Fitting a nanobody to a CARD domain

A glutamate juts from a helix in this site, with a glutamine one turn along and lysines and aspartates nearby. The target is a CARD domain-containing protein from Pseudocrenilabrinae.

Target sequence: FAGASVAKNHFVDERRSKLIQRVSNITPILDDLLQKDFIDEEVYADIRAHKTSQEKMRNLLSHIVKDGDTSKEAFYQVLRKHQKMLIENLIQNSTK

Starting nanobody: EVQLQASGGGLVQPGGSLRLSCAASGIVSSIIAMSWYRQAPGKQREVVATIFPKDKTDYQDSVEGRFTISRDMAKNTVYLQMNSLKPEDTAVYFCNAPVNLRYFVYYWGQGTQVTVSS

Predicted structure:
């Protein structure tokens, strides 16, 4: 018995629109990604310049996806740290 | 089907050391990122240490400086070196990791008991 699901794409790709709509406090996530060298100061400043959380997340995801699977995994782990309940709910609802 | 196994627990005196290991059962492609959790009796699981891609690490404040998380990519194993153990470190320790990034597969393995008592 295993308590896991198997998906064809990384969580970040599969749940893009829900992450955009549901993550409202993105600043701790950006700070953490900057500290871990997954985004640089230019990207950090660019993302912060957007007006809404949705636009910030949309632009962050564009950078993360462009950087590849390692960056997606780092972003996922940072999300699990800062948005634990949301991420756990999205994982449970991804099995079908 | 793949399961993560945490091992290396045991009974130690305060000030002692243990090294925990987390490996997938069977042959797997890689463990790229992982979190160690612990759960004491009557308490919720709490994150203890996380290793991220590029070997970046985070630690819970109470263990920083005493615990070290590391990875051996050749063995597909992540370790938690626990030094200067205290009675409050007593718990069941668990690992949760992706074992294949192409397939979004994450498991909670069986835990390993760590007991620190004088």

All structures and binding outcomes here are computed predictions, not measurements. Numbering runs sequentially along each chain, not by an antibody scheme. Each step makes substitutions in the working design, the best binder so far.

Problem: Is the nanobody predicted to bind more tightly with asparagine in place of Phe52 and lysine in place of Tyr107? Phe52, in the CDR2 loop, rests against target Lys36, Gln77 and Val78. Tyr107, in CDR3, has no lasting contact.

Solution: No, predicted binding is weaker. Asn52 reaches only target Phe38, and neighboring binder Pro53 loses some packing. A small amide probably cannot cover the surface the ring does.

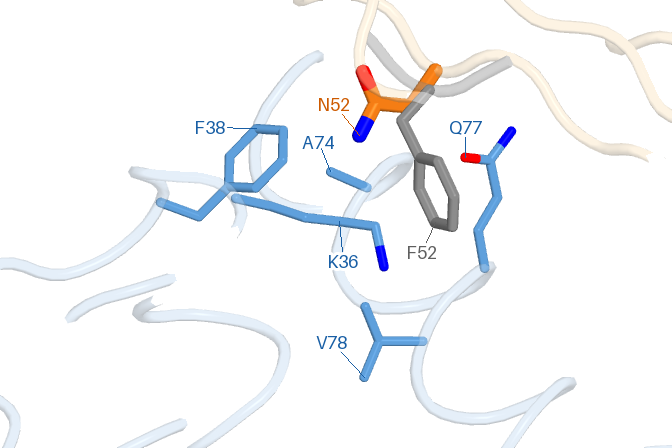
Asparagine (orange) in place of Phe52 (gray), with target Lys36, Phe38, Gln77 and Val78 (blue). These views use one predicted model apiece and draw its polar contacts as dashes; the discussion ignores those that don't recur across predictions.

Problem: Is asparagine in place of Ser35, with glutamine in place of Val105, a predicted gain or loss? Ser35, in CDR1, grazes target Gln77, while Val105, in CDR3, has no regular partner.

Solution: Seemingly neither; the prediction is a wash, and the working design stays. Asn35 only brushes target Gln77 and Arg80, and Gln105 finds nothing to hold.

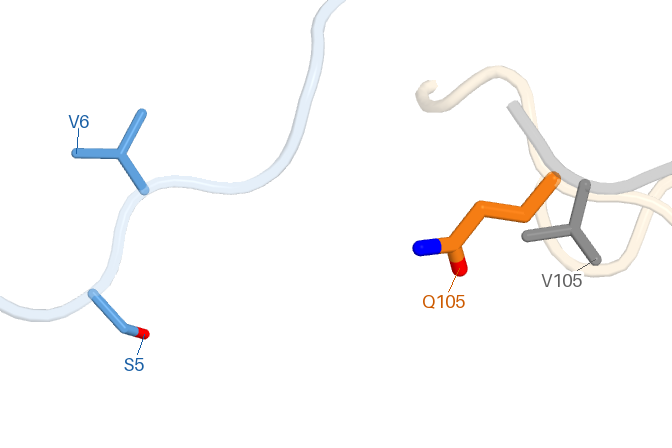
Glutamine in place of Val105, with target Ser5 and Val6.

Problem: Which way, if any, does computed binding move with glutamate in place of Phe52 and tryptophan in place of Pro53? Beside the ring in CDR2, Pro53 nestles against target Phe38, Thr70, Glu73 and Ala74.

Solution: Sharply downward in the model, which cannot place the binder reliably. Added charge and bulk may both disrupt this snug patch.

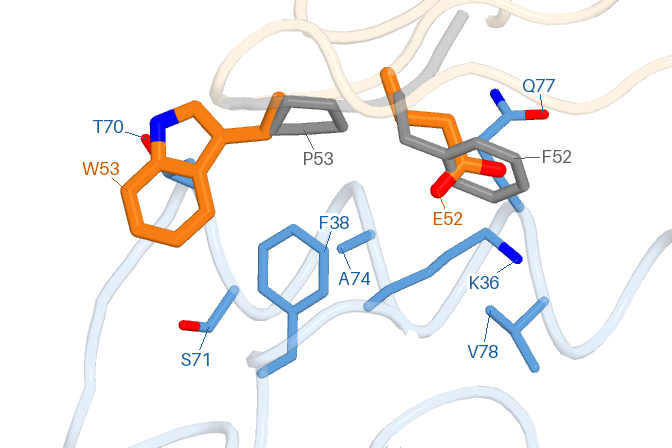
Glutamate in place of Phe52 and tryptophan in place of Pro53, overlaid on the earlier pose near target Phe38, Thr70, Ala74 and Gln77.

Problem: With tryptophan in place of Phe104 and isoleucine in place of Tyr107, is the modelled complex more or less stable? Of these CDR3 residues, only Phe104 engages the target, at Phe11 and Tyr76.

Solution: More stable, by prediction, and both substitutions are kept. Trp104 adds packing against target His10 and Ile91 and a hydrogen bond to Glu73. Its larger ring and donor nitrogen plausibly help, though Ile107 could contribute without direct contact.

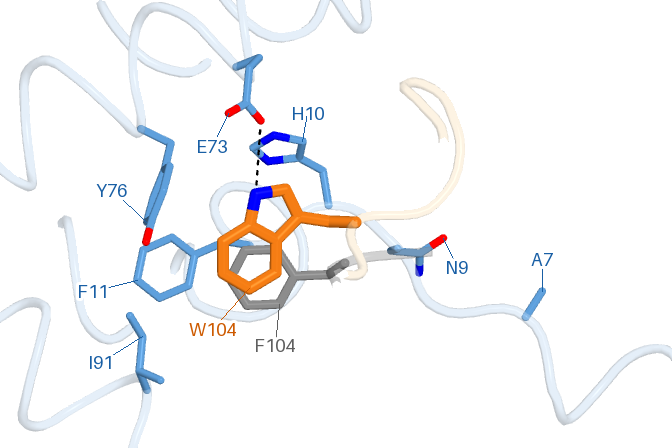
Tryptophan in place of Phe104, with target His10, Phe11, Glu73, Tyr76 and Ile91.

Problem: True or false: proline in place of Asp58, with aspartate in place of Tyr103, is expected to outperform the working design. Asp58, in CDR2, forms salt bridges with target Lys36 and Lys81, near the target's like-charged Asp32. Tyr103, in CDR3, leans on target Ala7 and Lys8.

Solution: False, it is predicted to underperform. The binder shifts, Pro58 touches only target Lys36, and Asp103 disengages. Losing the salt bridges and aromatic packing likely outweighs any relief from repulsion.

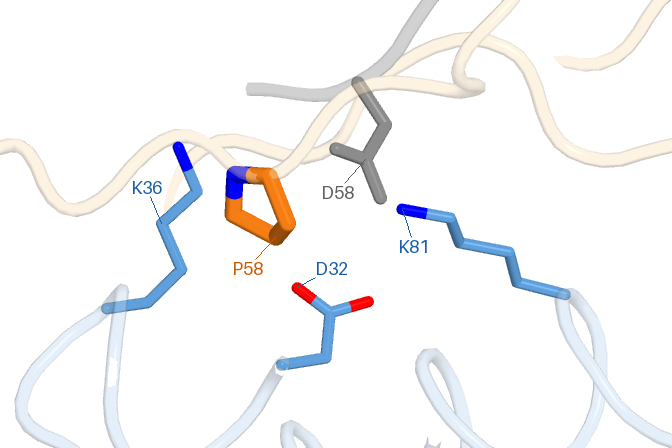
Proline in place of Asp58, with target Asp32, Lys36 and Lys81.

Problem: Is predicted binding tighter with serine in place of Thr50 and threonine in place of Pro53? In CDR2, Thr50 meets target Gln77, and Pro53 meets target Phe38, Thr70 and Ala74.

Solution: No, modelled binding is far weaker. Ser50 lets go, and Thr53 retains only target Thr70. The trimmed side chain at 50, an awkward branched one at 53, or both may be responsible.

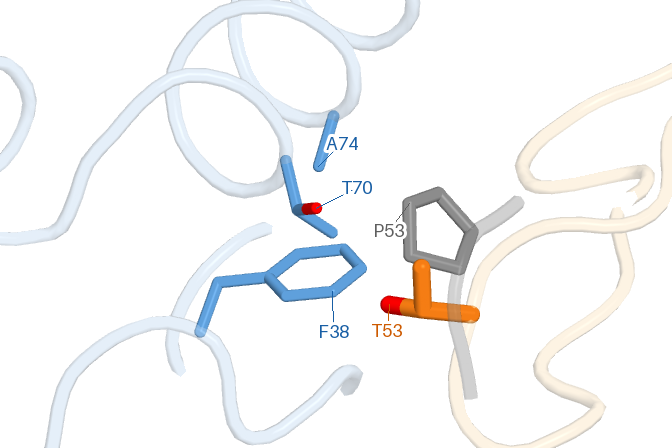
Threonine in place of Pro53, with target Phe38, Thr70 and Ala74.

Problem: Is arginine in place of Lys54, with glutamate in place of Leu101, a gain or a loss in the model? Lys54, in CDR2, hydrogen bonds to the target's Asp37 backbone and lies against Phe38. Leu101, in CDR3, skims target His10, Asp69 and Thr70.

Solution: Apparently neither, as computed, so nothing is adopted. Arg54, also long and positive, reproduces the lysine's contacts. Glu101 has no stable partner, but there was probably little to lose.

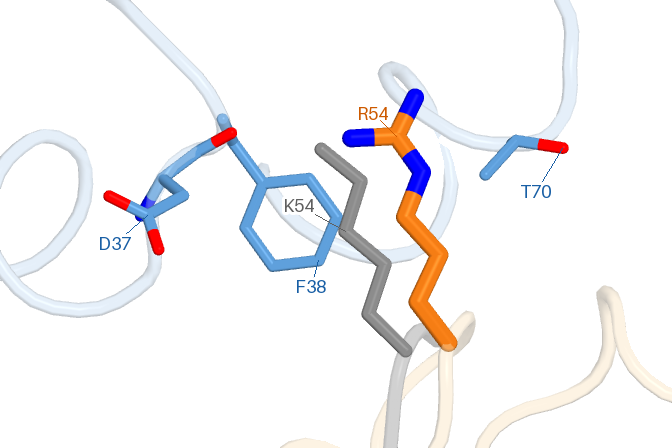
Arginine in place of Lys54, with target Asp37, Phe38 and Thr70.

Problem: In what direction do phenylalanine in place of Thr50 and aspartate in place of Asn96 move predicted binding? Thr50 sits against target Gln77, and Asn96, in CDR3, just reaches target Arg80.

Solution: Downward, the model suggests. Phe50 lies along target Arg80 and Lys81, and Asp96 forms a salt bridge with that arginine. But binder Tyr106 loses its hold on target Glu73, which may cost more than the new contacts repay.

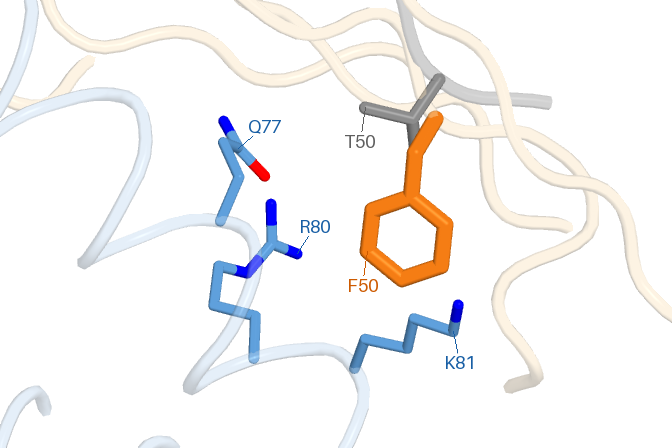
Phenylalanine in place of Thr50, with target Gln77, Arg80 and Lys81.

Problem: With threonine in place of Ser35 and phenylalanine in place of Tyr106, is the complex expected to be more or less stable? Ser35 grazes target Gln77. Tyr106, in CDR3, hydrogen bonds to target Glu73 and Gln77 and contacts Tyr76.

Solution: Less stable, by prediction. Thr35 remains marginal, and Phe106 settles against target Arg80 instead. Without a hydroxyl, the ring cannot make those hydrogen bonds, a likely part of the loss.

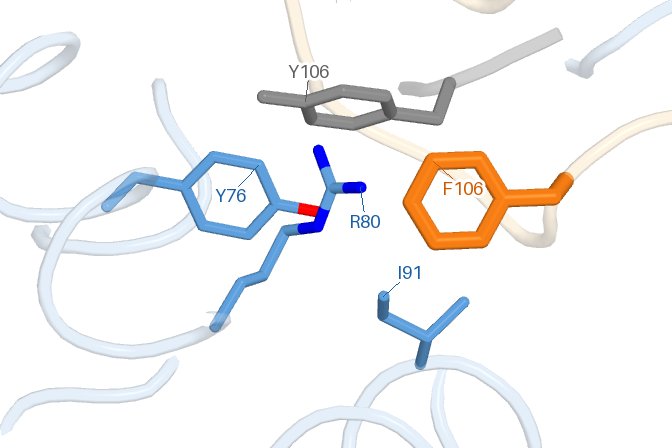
Phenylalanine in place of Tyr106, with the old binder overlaid on the new pose near target Tyr76, Arg80 and Ile91.

Problem: True or false: isoleucine in place of Lys56, with lysine in place of Arg102, is predicted to beat the working design. Lys56, in CDR2, forms a salt bridge with target Asp37 and touches Lys36 and Phe38. Arg102, in CDR3, brushes target Lys8 and Asp69.

Solution: False, expected binding is weaker. Lys102 still brushes target Lys8, while Ile56 preserves the packing but loses the salt bridge, suggesting that charge matters here.

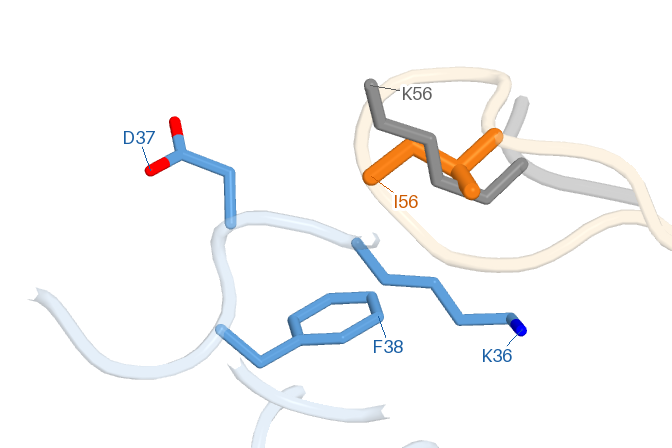
Isoleucine in place of Lys56, with target Lys36, Asp37 and Phe38.

Problem: Is the nanobody expected to bind more tightly with alanine in place of Ser35 and glutamine in place of Lys54? The serine skims target Gln77, and the lysine holds target Asp37 and Phe38.

Solution: No, predicted binding weakens. Neither new residue maintains a contact. Since arginine is tolerated at 54, reach or positive charge may help in this pose, though the lost serine could also count.

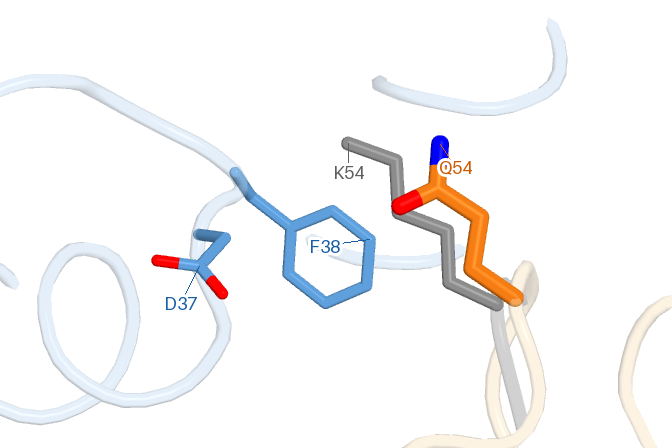
Glutamine in place of Lys54, with target Asp37 and Phe38.

Problem: Is proline in place of Ala33, with glutamine in place of Phe52, a computed gain or loss? Ala33, in CDR1, touches target Glu73. Phe52 spans target Lys36, Phe38, Ala74, Gln77 and Val78.

Solution: Seemingly a large loss, with no trustworthy predicted arrangement. Another polar replacement for the ring accompanies a decline, although proline may also distort CDR1.

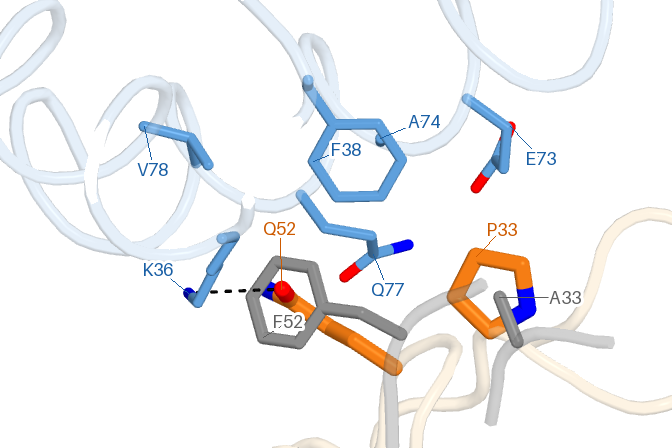
Glutamine in place of Phe52 and proline in place of Ala33, with target Phe38, Glu73, Ala74 and Gln77.

Problem: Which way does predicted binding move with glycine in place of Pro53 and alanine in place of Val105? Pro53 rests on target Phe38, Thr70 and Ala74, while Val105 is unengaged.

Solution: Upward in the model, and this step is kept. Gly53 merely grazes target Thr70, and Ala105 grazes target Ser5 and Val6. But the binder shifts: its Ser35 and Thr50 hydrogen bond to target Gln77, and its Ile32 meets target Asp69, though its Lys54 loses a hydrogen bond. Smaller residues may allow a better seating.

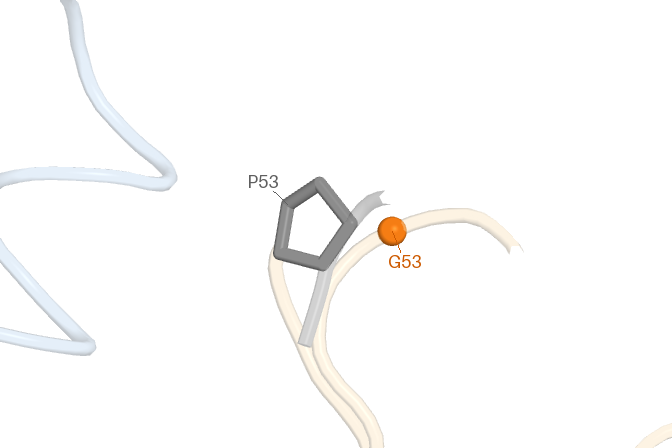
Glycine in place of Pro53, with the old binder overlaid on the new pose and no target residue near enough to draw.

Problem: With glutamate in place of Lys56 and tyrosine in place of Asn100, is the modelled complex more or less stable? Lys56 now hydrogen bonds to the target's Asp37 backbone, and Asn100, in CDR3, to target Asp69.

Solution: Far less stable, as computed. Both bonds disappear, Glu56 puts negative charge beside target Asp37, and Tyr100 only skims target Lys8. Repulsion probably compounds the lost bonds.

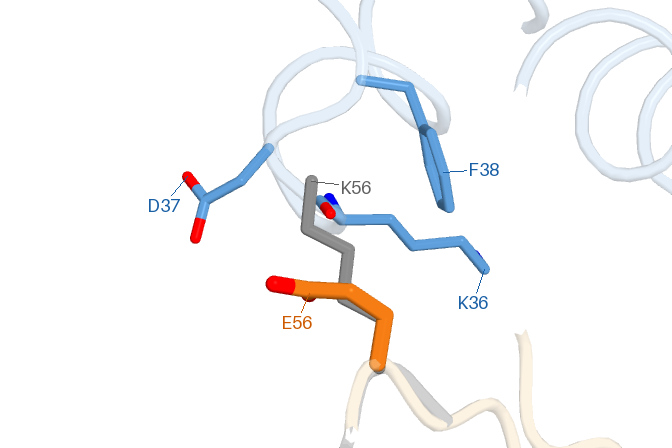
Glutamate in place of Lys56, with target Lys36, Asp37 and Phe38.

Problem: True or false: valine in place of Ile32, with glycine in place of Arg102, is expected to outperform the working design. Ile32, in CDR1, lies against target Asp69 and Thr70. Arg102 now has no consistent partner.

Solution: True, predicted binding improves, and both carry forward. Val32 keeps the same partners, and the Gly102 backbone hydrogen bonds to target Lys8, although binder Tyr103 loses packing. Flexibility, or less positive charge near that lysine, may help.

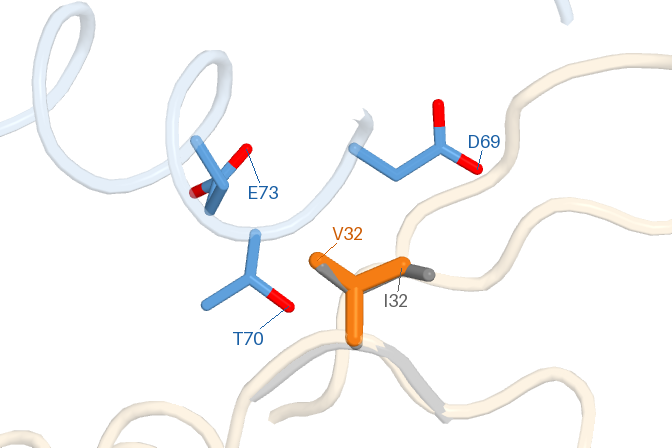
Valine in place of Ile32, with target Asp69, Thr70 and Glu73.

Problem: Is computed binding tighter with serine in place of Ala33 and tyrosine in place of Trp104? Ala33 grazes target Glu73. Trp104 now pairs backbones with target Ala7 and covers Asn9, His10 and Asp69.

Solution: No, modelled binding is weaker. Ser33 stays peripheral, and Tyr104 retains the tryptophan's contacts, even adding a hydrogen bond to target Asp69. The cost may lie elsewhere, as binder Val32 releases target Thr70 and binder Gly102 loses its hydrogen bond.

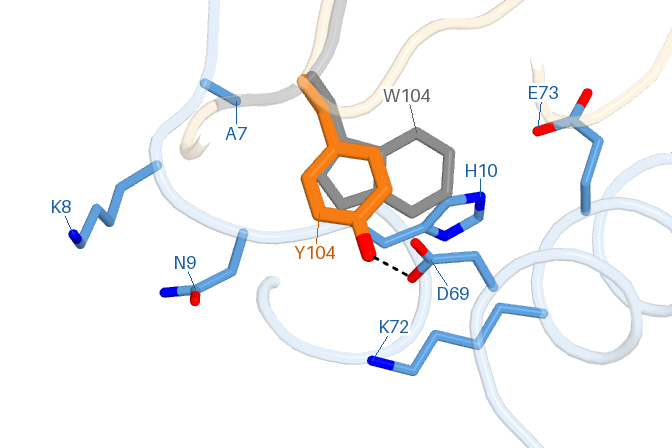
Tyrosine in place of Trp104, with target Ala7, Asn9, His10 and Asp69.

Problem: In what direction do valine in place of Met34 and alanine in place of Pro98 move modelled binding? Met34, in CDR1, makes no sustained target contact, while Pro98, in CDR3, sits against target Glu73.

Solution: Upward, by prediction, and both are kept. Ala98 meets the same glutamate, and Val34 stays unengaged. Binder Ser35 regains a hydrogen bond to target Gln77, while binder Gly102 loses its own. These contacts do not clearly explain the gain.

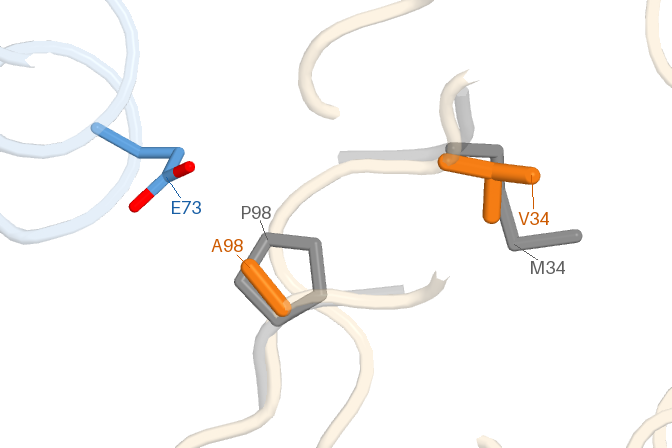
Alanine in place of Pro98 and valine in place of Met34, with target Glu73.

That step gives the best design overall, with a confidently modelled interface and far better predicted binding than the start. It carries Val32, Val34, Gly53, Ala98, Gly102, Trp104, Ala105 and Ile107.

Final nanobody: EVQLQASGGGLVQPGGSLRLSCAASGIVSSIVAVSWYRQAPGKQREVVATIFGKDKTDYQDSVEGRFTISRDMAKNTVYLQMNSLKPEDTAVYFCNAAVNLGYWAYIWGQGTQVTVSS

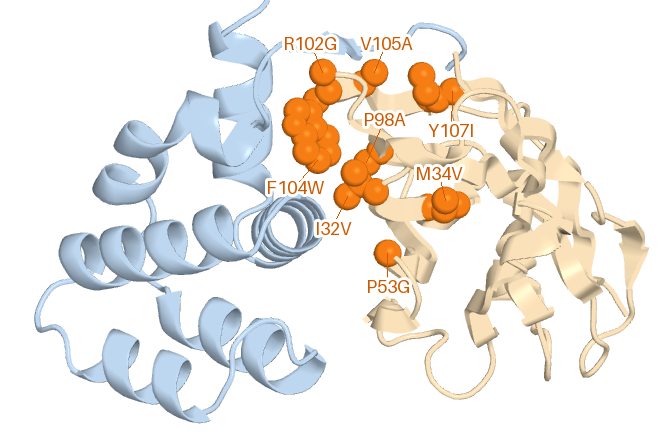
The final complex, with the target pale blue, the binder pale orange and the substituted side chains as orange spheres.

What does this target want? Substitutions come in pairs here, so lessons about single positions are inferences. The predictions favor aromatic anchors on the binder: Phe52 against target Phe38, Ala74 and Gln77, Trp104 along target Ala7, Asn9 and His10, and Tyr106 offering its hydroxyl to target Glu73.

Around these, they favor polar matches: binder Lys56 beside target Asp37, binder Asp58 between target Lys36 and Lys81, binder Asn100 at target Asp69, and the small hydroxyl residues at binder 35 and 50 facing target Gln77. Compact residues suit binder positions 53, 98, 102 and 105, perhaps by letting the loops settle. The predictions discourage polar replacements at 52, bulky or branched ones at 53, removing or reversing the charge at 56, and buying new contacts at the expense of the hydrogen bond to target Glu73.